Q: The target is a DUF995 domain-containing protein from Hyphomicrobiales.

Target sequence: MKFRLSVTALFFTCVPLSTTLSATLPEGATELSSQEVRSMYEGKSSDWKSVRIFFASDGSAKMVRKDKKAYGEGNWKVSGNKMCLTIETVQVASGKKQKVDDCYTWHKSGEKYFMRWSGDEAKADAYRDNEPSRLSKGDRVSKEFAGLKK

Starting minibinder: SNEEIIKILEKMISILDDMIPEAEIRNNHVDDDSDEDKLLKAMIKTLQKMLSIVKKEHAKVIASQ

Structure prediction before any mutation:
């Protein structure tokens, strides 16, 4: 997925504004420990706009798309203040496979948590501060994953 | 030539197929109903319409050779 800059530039001439849709880290923000990052995900399911992912305690992960058009499985791991996710996805209709590699870098300041997606790694102002609200205990993925895989 | 047109359309499909997931992944972490959410949803919808148009033209040119 290395061509995104050239395609983004092609479409920017049709979009009225350059957007800064996130934040820089406040002064004094500190990195989460590996244990803190692990606690963010372990035994929890994400509820993201396009996908749900279950982060199992054994380091496995399962994913379903909310539109039911794809499912995936793989692994997640923590290194320093970073969670990295490797998933192979399968389109239900075609059987087409795709590999997803994403990392999420975590900081905190006071009671607030800041996360940056690896696709924005070069951008100091790409931190998000509401990501914990998108994670909750329990497996809300594996049942639907099994149904889509069949 | 038809071969050149097919090559261009396939490149456009590849580009759009990369842009749509990237925009979706970014929007996964954006607050619902924020200005950013609305902008990203509109961009995704536009990219999907463009992909549909390009795929239809690609199929038409393939069928004509």
């Amino acid at each position: 997925m290395k061509f995104r800059l050239s395609v983004t530039a092609l479409f920017f001439t049709c979009v009225p504004l350059s957007t800064t849709l996130s934040a820089t880290l406040p002064e004094g923000a500190t990195e989460l420990s590996s244990q803190e990052v692990r606690s963010m995900y372990e035994g929890k399911s994400s509820d993201w706009k396009s996908v749900r992912i279950f982060f199992a305690s054994d380091g496995s992960a399962k994913m379903v798309r909310k539109d039911k058009k794809a499912y995936g499985e793989g692994n997640w791991k923590v290194s320093g203040n970073k969670m990295c996710l490797t998933i192979e996805t399968v389109q239900v209709a075609s059987g087409k496979k795709q590999k997803v590699d994403d990392c999420y870098t975590w900081h905190k300041s006071g009671e607030k948590y800041f996360m940056r997606w690896s696709g924005d790694e070069a951008k100091a102002d790409a931190y998000r501060d509401n990501e914990p609200s998108r994670l909750s205990k329990g497996d809300r993925v594996s049942k639907e994953f099994a149904g889509l895989k069949k | 030539s038809n071969e050149e047109i097919i090559k261009i359309l396939e490149k456009m499909i590849s580009i759009l197929d990369d842009m749509i997931p990237e925009a979706e992944i970014r929007n996964n972490h954006v607050d619902d109903d924020s200005d950013e959410d609305k902008l990203l949803k509109a961009m995704i919808k536009t990219l999907q319409k463009m992909l549909s148009i390009v795929k239809k033209e690609h199929a038409k040119v393939i069928a004509s050779q």

A: All structures and binding effects here, however plausible, are computed rather than measured.

Q: Does the binder substitution P21F give tighter or looser binding than the starting template?

A: Tighter, by prediction, so it becomes the template. In the binder's first helix, P21 makes no steady contact, whereas F21 rests against target Q98 and K99. Binder S14 and D18 also engage target K96, though binder E22 leaves target W117. Phenylalanine probably adds packing surface while relieving a proline's strain on the helix.

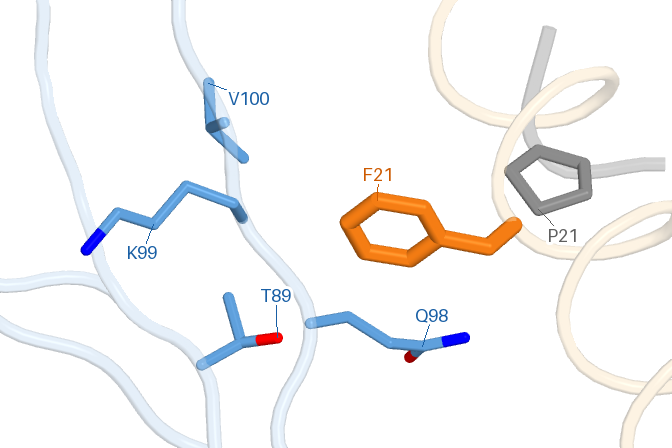
P21F beside target Q98, K99 and V100, with the old side chain gray, the new one orange and target residues blue. Here and below, any dashes link polar atoms that lie close in one sampled model; the text follows the consensus of the predictions, so the two can differ.

Q: How does F21A with N28Y look?

A: Very poor: predicted binding deteriorates sharply, and no reliable complex emerges. Alanine removes the ring just added. N28, late in the first helix, normally sits against target W48 and hydrogen-bonds to K49, S50 and R134. Either substitution could be responsible.

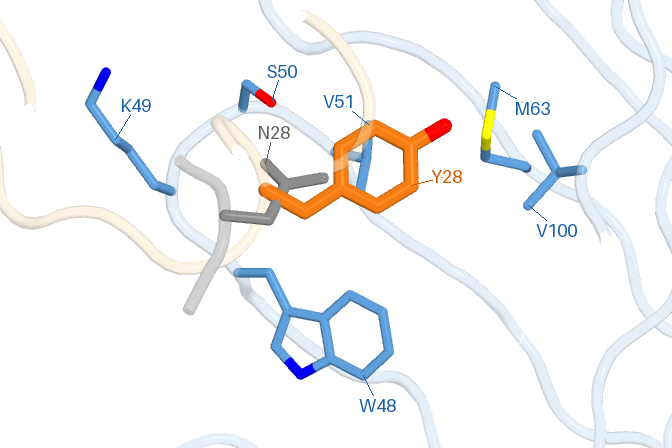
N28Y near target W48, K49 and S50.

Q: Is F21D affinity-enhancing, affinity-reducing or neutral?

A: Strongly affinity-reducing in the model, again with no dependable placement. Despite the positive target K99 nearby, aspartate cannot replace the ring, suggesting this site needs nonpolar bulk.

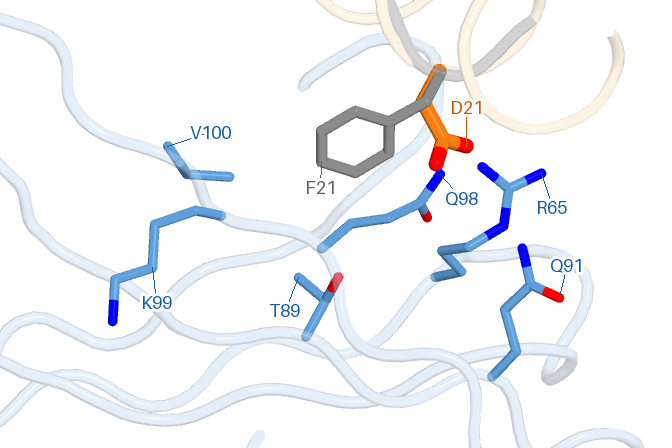
F21D, overlaid on the template's pose, near target Q98, K99 and V100.

Q: Does N27H with S34K bind more tightly or more loosely?

A: Neither; predicted binding is about the same, and the template stays. In the first helix, H27 trades asparagine's hydrogen bonds to target K49 for packing against it, perhaps an even exchange. Binder loop position 34 makes no lasting contact either way.

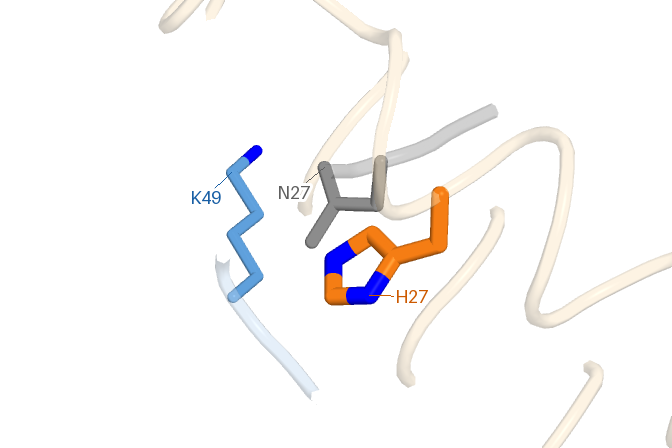
N27H beside target K49.

Q: What about D17N with R26V?

A: Poor; computed binding weakens. Both lie in the first helix. N17 loses aspartate's contact with target K96. Valine gives up arginine's packing on target W117 and its salt bridge to D120, meeting F12 instead. Both lost charges may matter, but their effects cannot be separated.

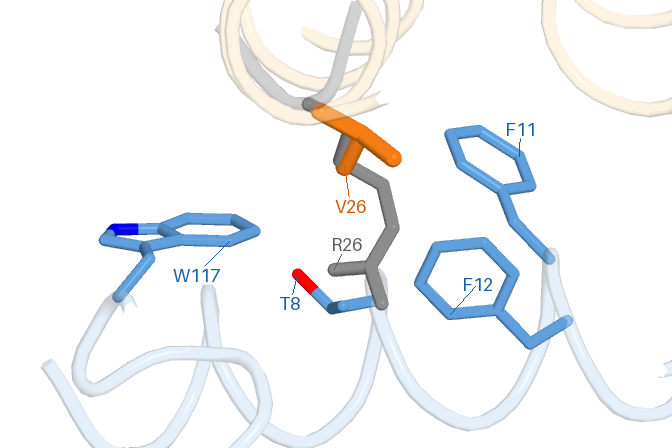
R26V with target F11, F12 and W117.

Q: How would you classify D18Y?

A: Affinity-reducing, as modelled. D18, in the first helix, forms a salt bridge with target K96 and a hydrogen bond with Q98. Tyrosine only grazes Q98, and binder S14 loses K96 too, so the carboxylate probably secures this patch.

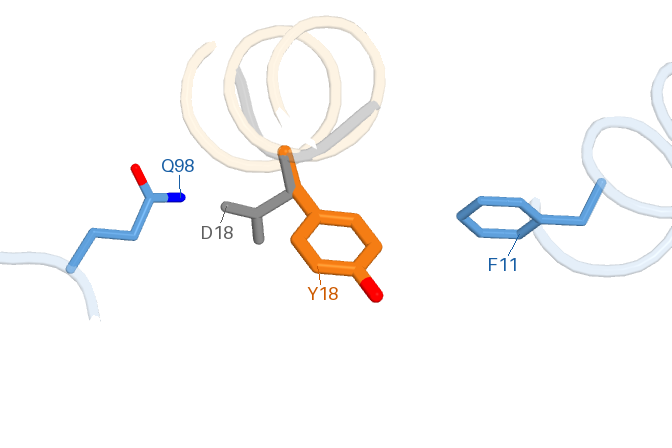
D18Y with target F11 and Q98.

Q: Is V30P tighter or looser?

A: Far looser by prediction, with no trustworthy binding arrangement. V30, in the binder's loop, hydrogen-bonds through its backbone to target K49 and R134. Proline lacks an amide hydrogen and restricts the backbone, which likely disrupts that pairing.

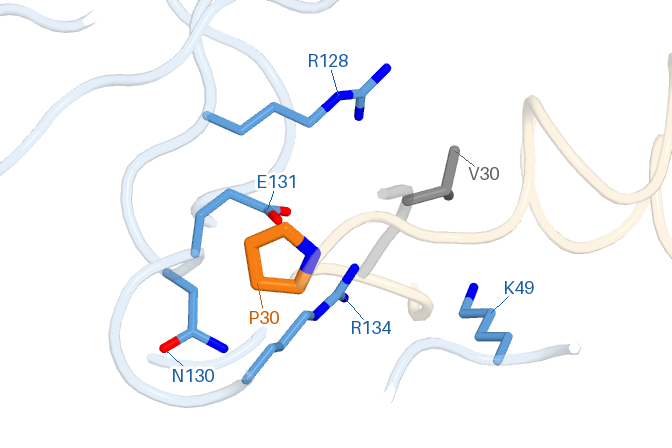
V30P, overlaid on the template's pose, near target K49, R128 and R134.

Q: How does S14I with E24Q fare?

A: Very poorly; expected binding falls steeply. In the first helix, S14 hydrogen-bonds to target K96, while E24 lies against target S50 and forms a salt bridge with R65. Their replacements hardly reach these partners. Losing the hydroxyl, the charge or both could explain it.

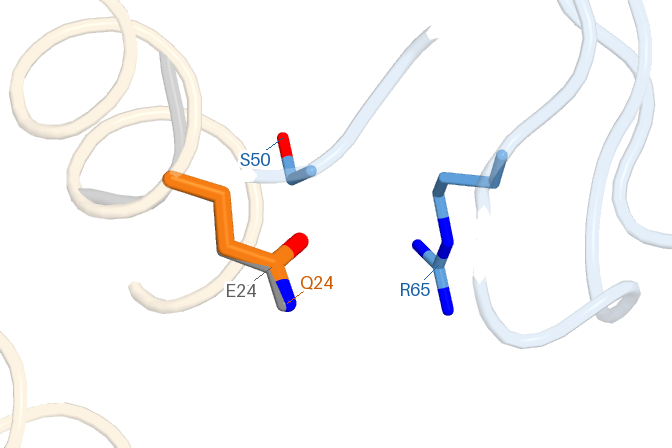
E24Q near target S50 and R65.

Q: Which class does D17Y fall into?

A: Affinity-reducing, in the prediction. Tyrosine keeps contact with target K96 and adds Q91, but binder S14, N28 and V30 lose hydrogen bonds to target K96, K49 and R134, respectively. The larger ring may unsettle the binder's seating.

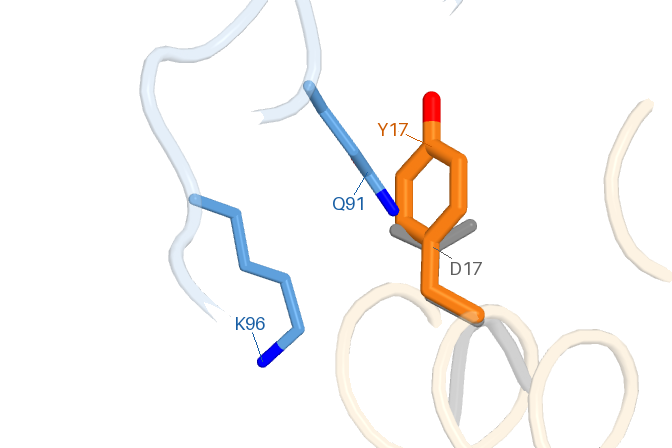
D17Y beside target Q91 and K96.

Q: Does N28D with H29Y tighten or loosen binding?

A: It loosens predicted binding greatly, leaving no credible pose. Aspartate cannot donate side-chain hydrogen bonds as N28 can. H29, ending the first helix, nestles among target W48, Y104, M115 and W117 and hydrogen-bonds to Y104 and E131. Tyrosine may not fit there, though neither substitution is isolated.

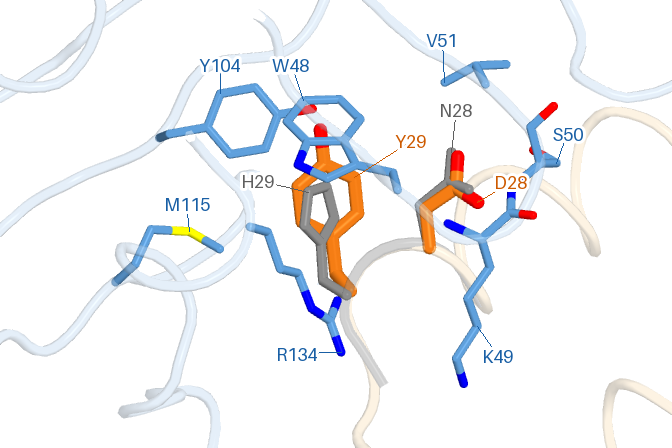
N28D and H29Y, overlaid on the template's pose, near target W48, S50 and Y104.

Q: How does D18F with E24Q look?

A: Very poor; modelled binding drops sharply and the binder shifts. F18 loses the salt bridge to target K96 and merely brushes Q98, while Q24 keeps a hydrogen bond to target R65 without the charge pairing. Both acids probably help hold the helix against these basic residues.

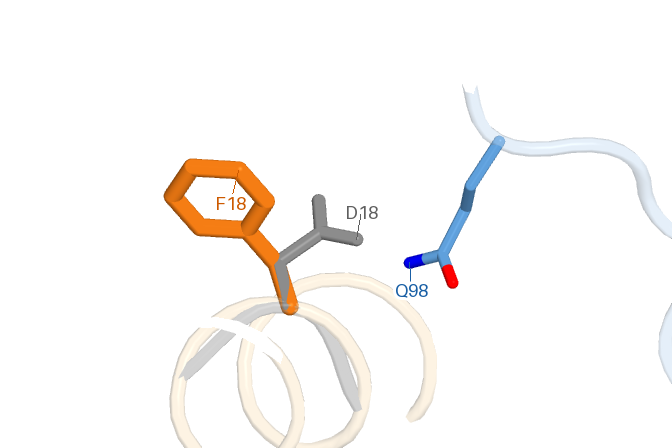
D18F near target Q98.

Q: Is N27W enhancing, reducing or neutral?

A: Affinity-enhancing by prediction, and it becomes the template. Tryptophan gives up asparagine's side-chain hydrogen bond to target K49, keeps the backbone one, and lies across K49 and S50. Its broad ring plausibly covers more surface than asparagine or histidine can.

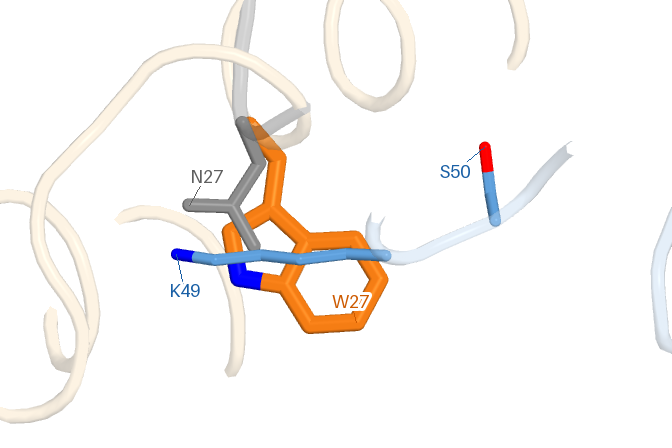
N27W beside target K49 and S50.

Q: Is N28M with D32E tighter or looser?

A: Looser, the model suggests. M28 keeps target W48 and reaches V51 and M63, but sacrifices asparagine's side-chain hydrogen bonds around K49 and S50. In the binder's loop, E32 retains the salt bridge to target K49. Binder S14 and D18 also lose target K96. Position 28 is the likelier cause, though that is uncertain.

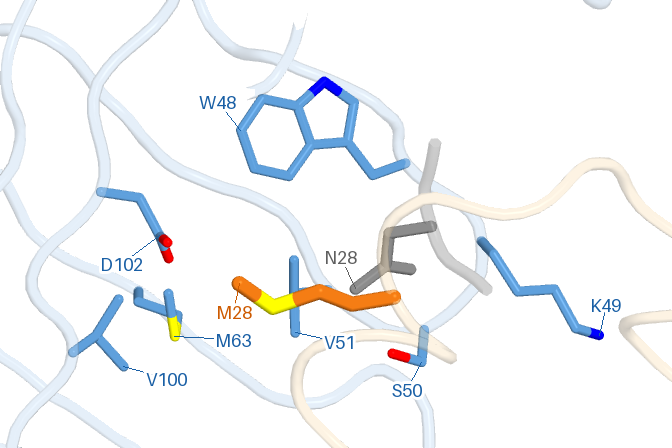
N28M among target W48, V51 and M63.

Q: What about D17L with D18E?

A: Poor; predicted binding declines. L17 still touches target K96, but its backbone hydrogen bond to Q98 disappears. E18 keeps the charge yet loses the salt bridge to K96 and scarcely meets Q98, hinting that side-chain length matters too.

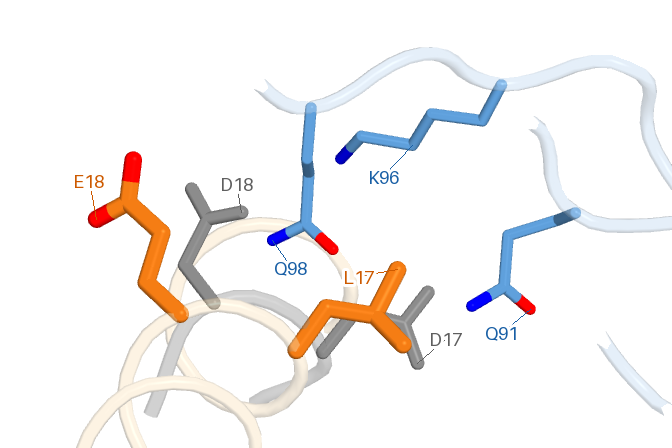
D17L and D18E near target Q91, K96 and Q98.

Q: How would you classify D37L?

A: Affinity-reducing, as computed. D37, in the second helix, forms a salt bridge with target K49, whereas leucine finds no steady partner. Binder N28 and V30 also lose backbone bonds to target R134. The acid probably helps anchor this region.

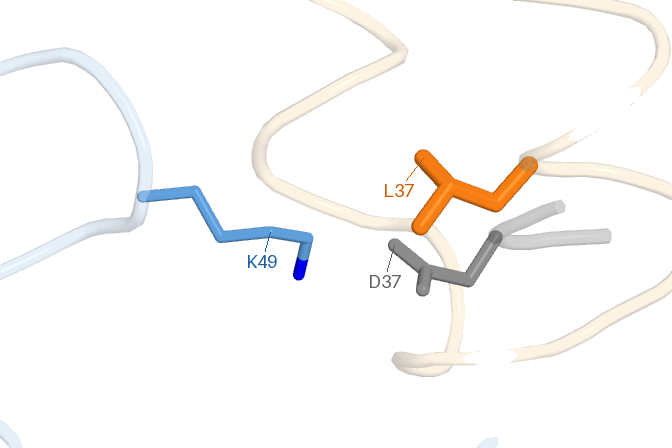
D37L near target K49.

Q: Does S52D with K55L bind more tightly or more loosely?

A: More tightly, by prediction, and both substitutions enter the template. Neither second-helix position had a steady contact. Now D52 forms a salt bridge with target K69, and L55 sits against target A93. Binder D17 also gains target Q91 and S94, although some hydrogen bonds to G119 and R134 go. The interface apparently widens, but neither substitution can be credited alone.

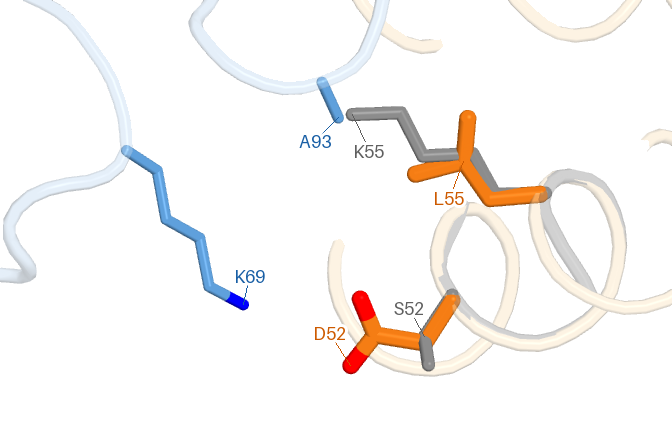
S52D and K55L with target K69 and A93.

Q: How does N28Y with V30K look?

A: Very poor; predicted binding deteriorates greatly. Y28 packs against target W48 and K49 but loses asparagine's hydrogen bonds. K30 gains a salt bridge to target D120, yet approaches the like-charged K123 and loses the backbone bond to R128. Either substitution could outweigh the new charge pair.

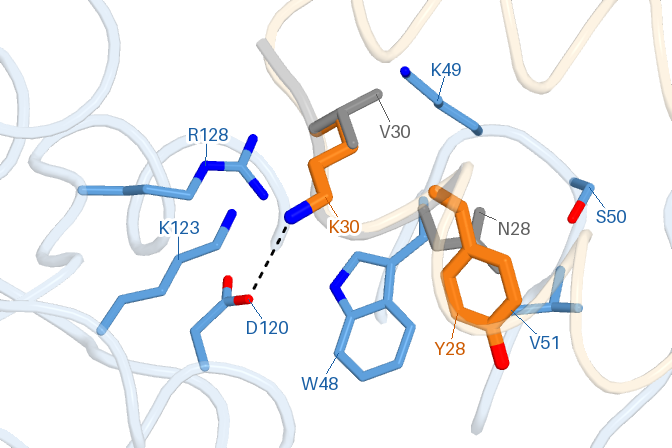
N28Y and V30K near target W48, K49, D120 and K123.

Q: Is D17Q enhancing, reducing or neutral?

A: Strongly affinity-reducing in the model. Glutamine hydrogen-bonds to target Q91, touches K96 and keeps the backbone bond to Q98, but loses S94. Binder D52 and L55 also lose target K69 and A93, so the short aspartate may help seat both helices.

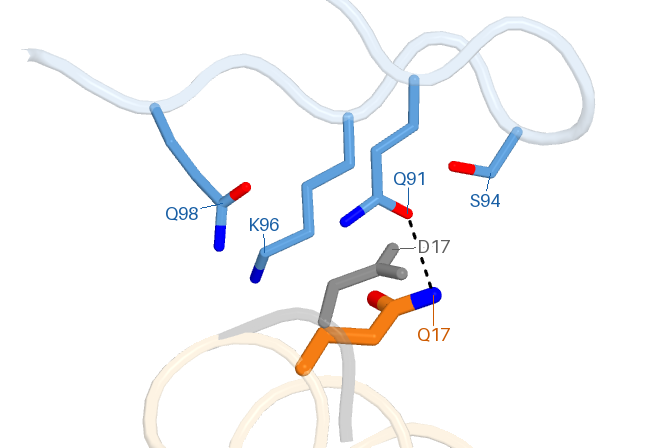
D17Q among target Q91, S94, K96 and Q98.

Q: Which design is best overall?

A: The template carrying P21F, N27W, S52D and K55L, which is predicted to bind far better than the start, with a confidently modelled interface.

Final sequence: SNEEIIKILEKMISILDDMIFEAEIRWNHVDDDSDEDKLLKAMIKTLQKMLDIVLKEHAKVIASQ

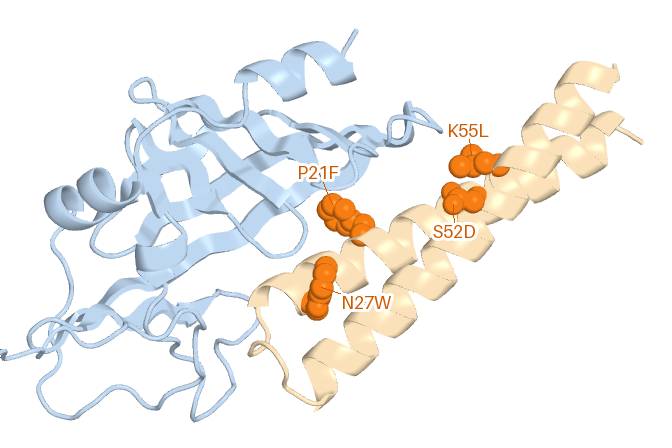
The final complex, with the target pale blue, the binder pale orange and side chains that differ from the start as orange spheres.

Q: What does this target want from a binder?

A: The predictions favor aromatic rings at two binder positions: F21 against target Q98, K99 and V100, and W27 over target K49 and S50. They also favor acids facing the target's basic residues, with binder D18 at K96, E24 at R65, and D32 and D37 at K49. Binder D52 and L55, supported only as a pair, extend the interface to target K69 and A93.

Small polar side chains appear best at binder S14 and D17, near target K96 and S94, and at N28, beside target W48 and S50. Binder I25, R26 and H29 gather around target W117, with R26 also pairing with D120. Much of this support comes from paired substitutions or contacts alone, so it is less certain.

The predictions argue against proline at binder position 30, aspartate at 21, leucine at 37, and larger side chains at 17, 18 and probably 28. Added bulk is favored where it finds target surface while leaving the main polar network intact.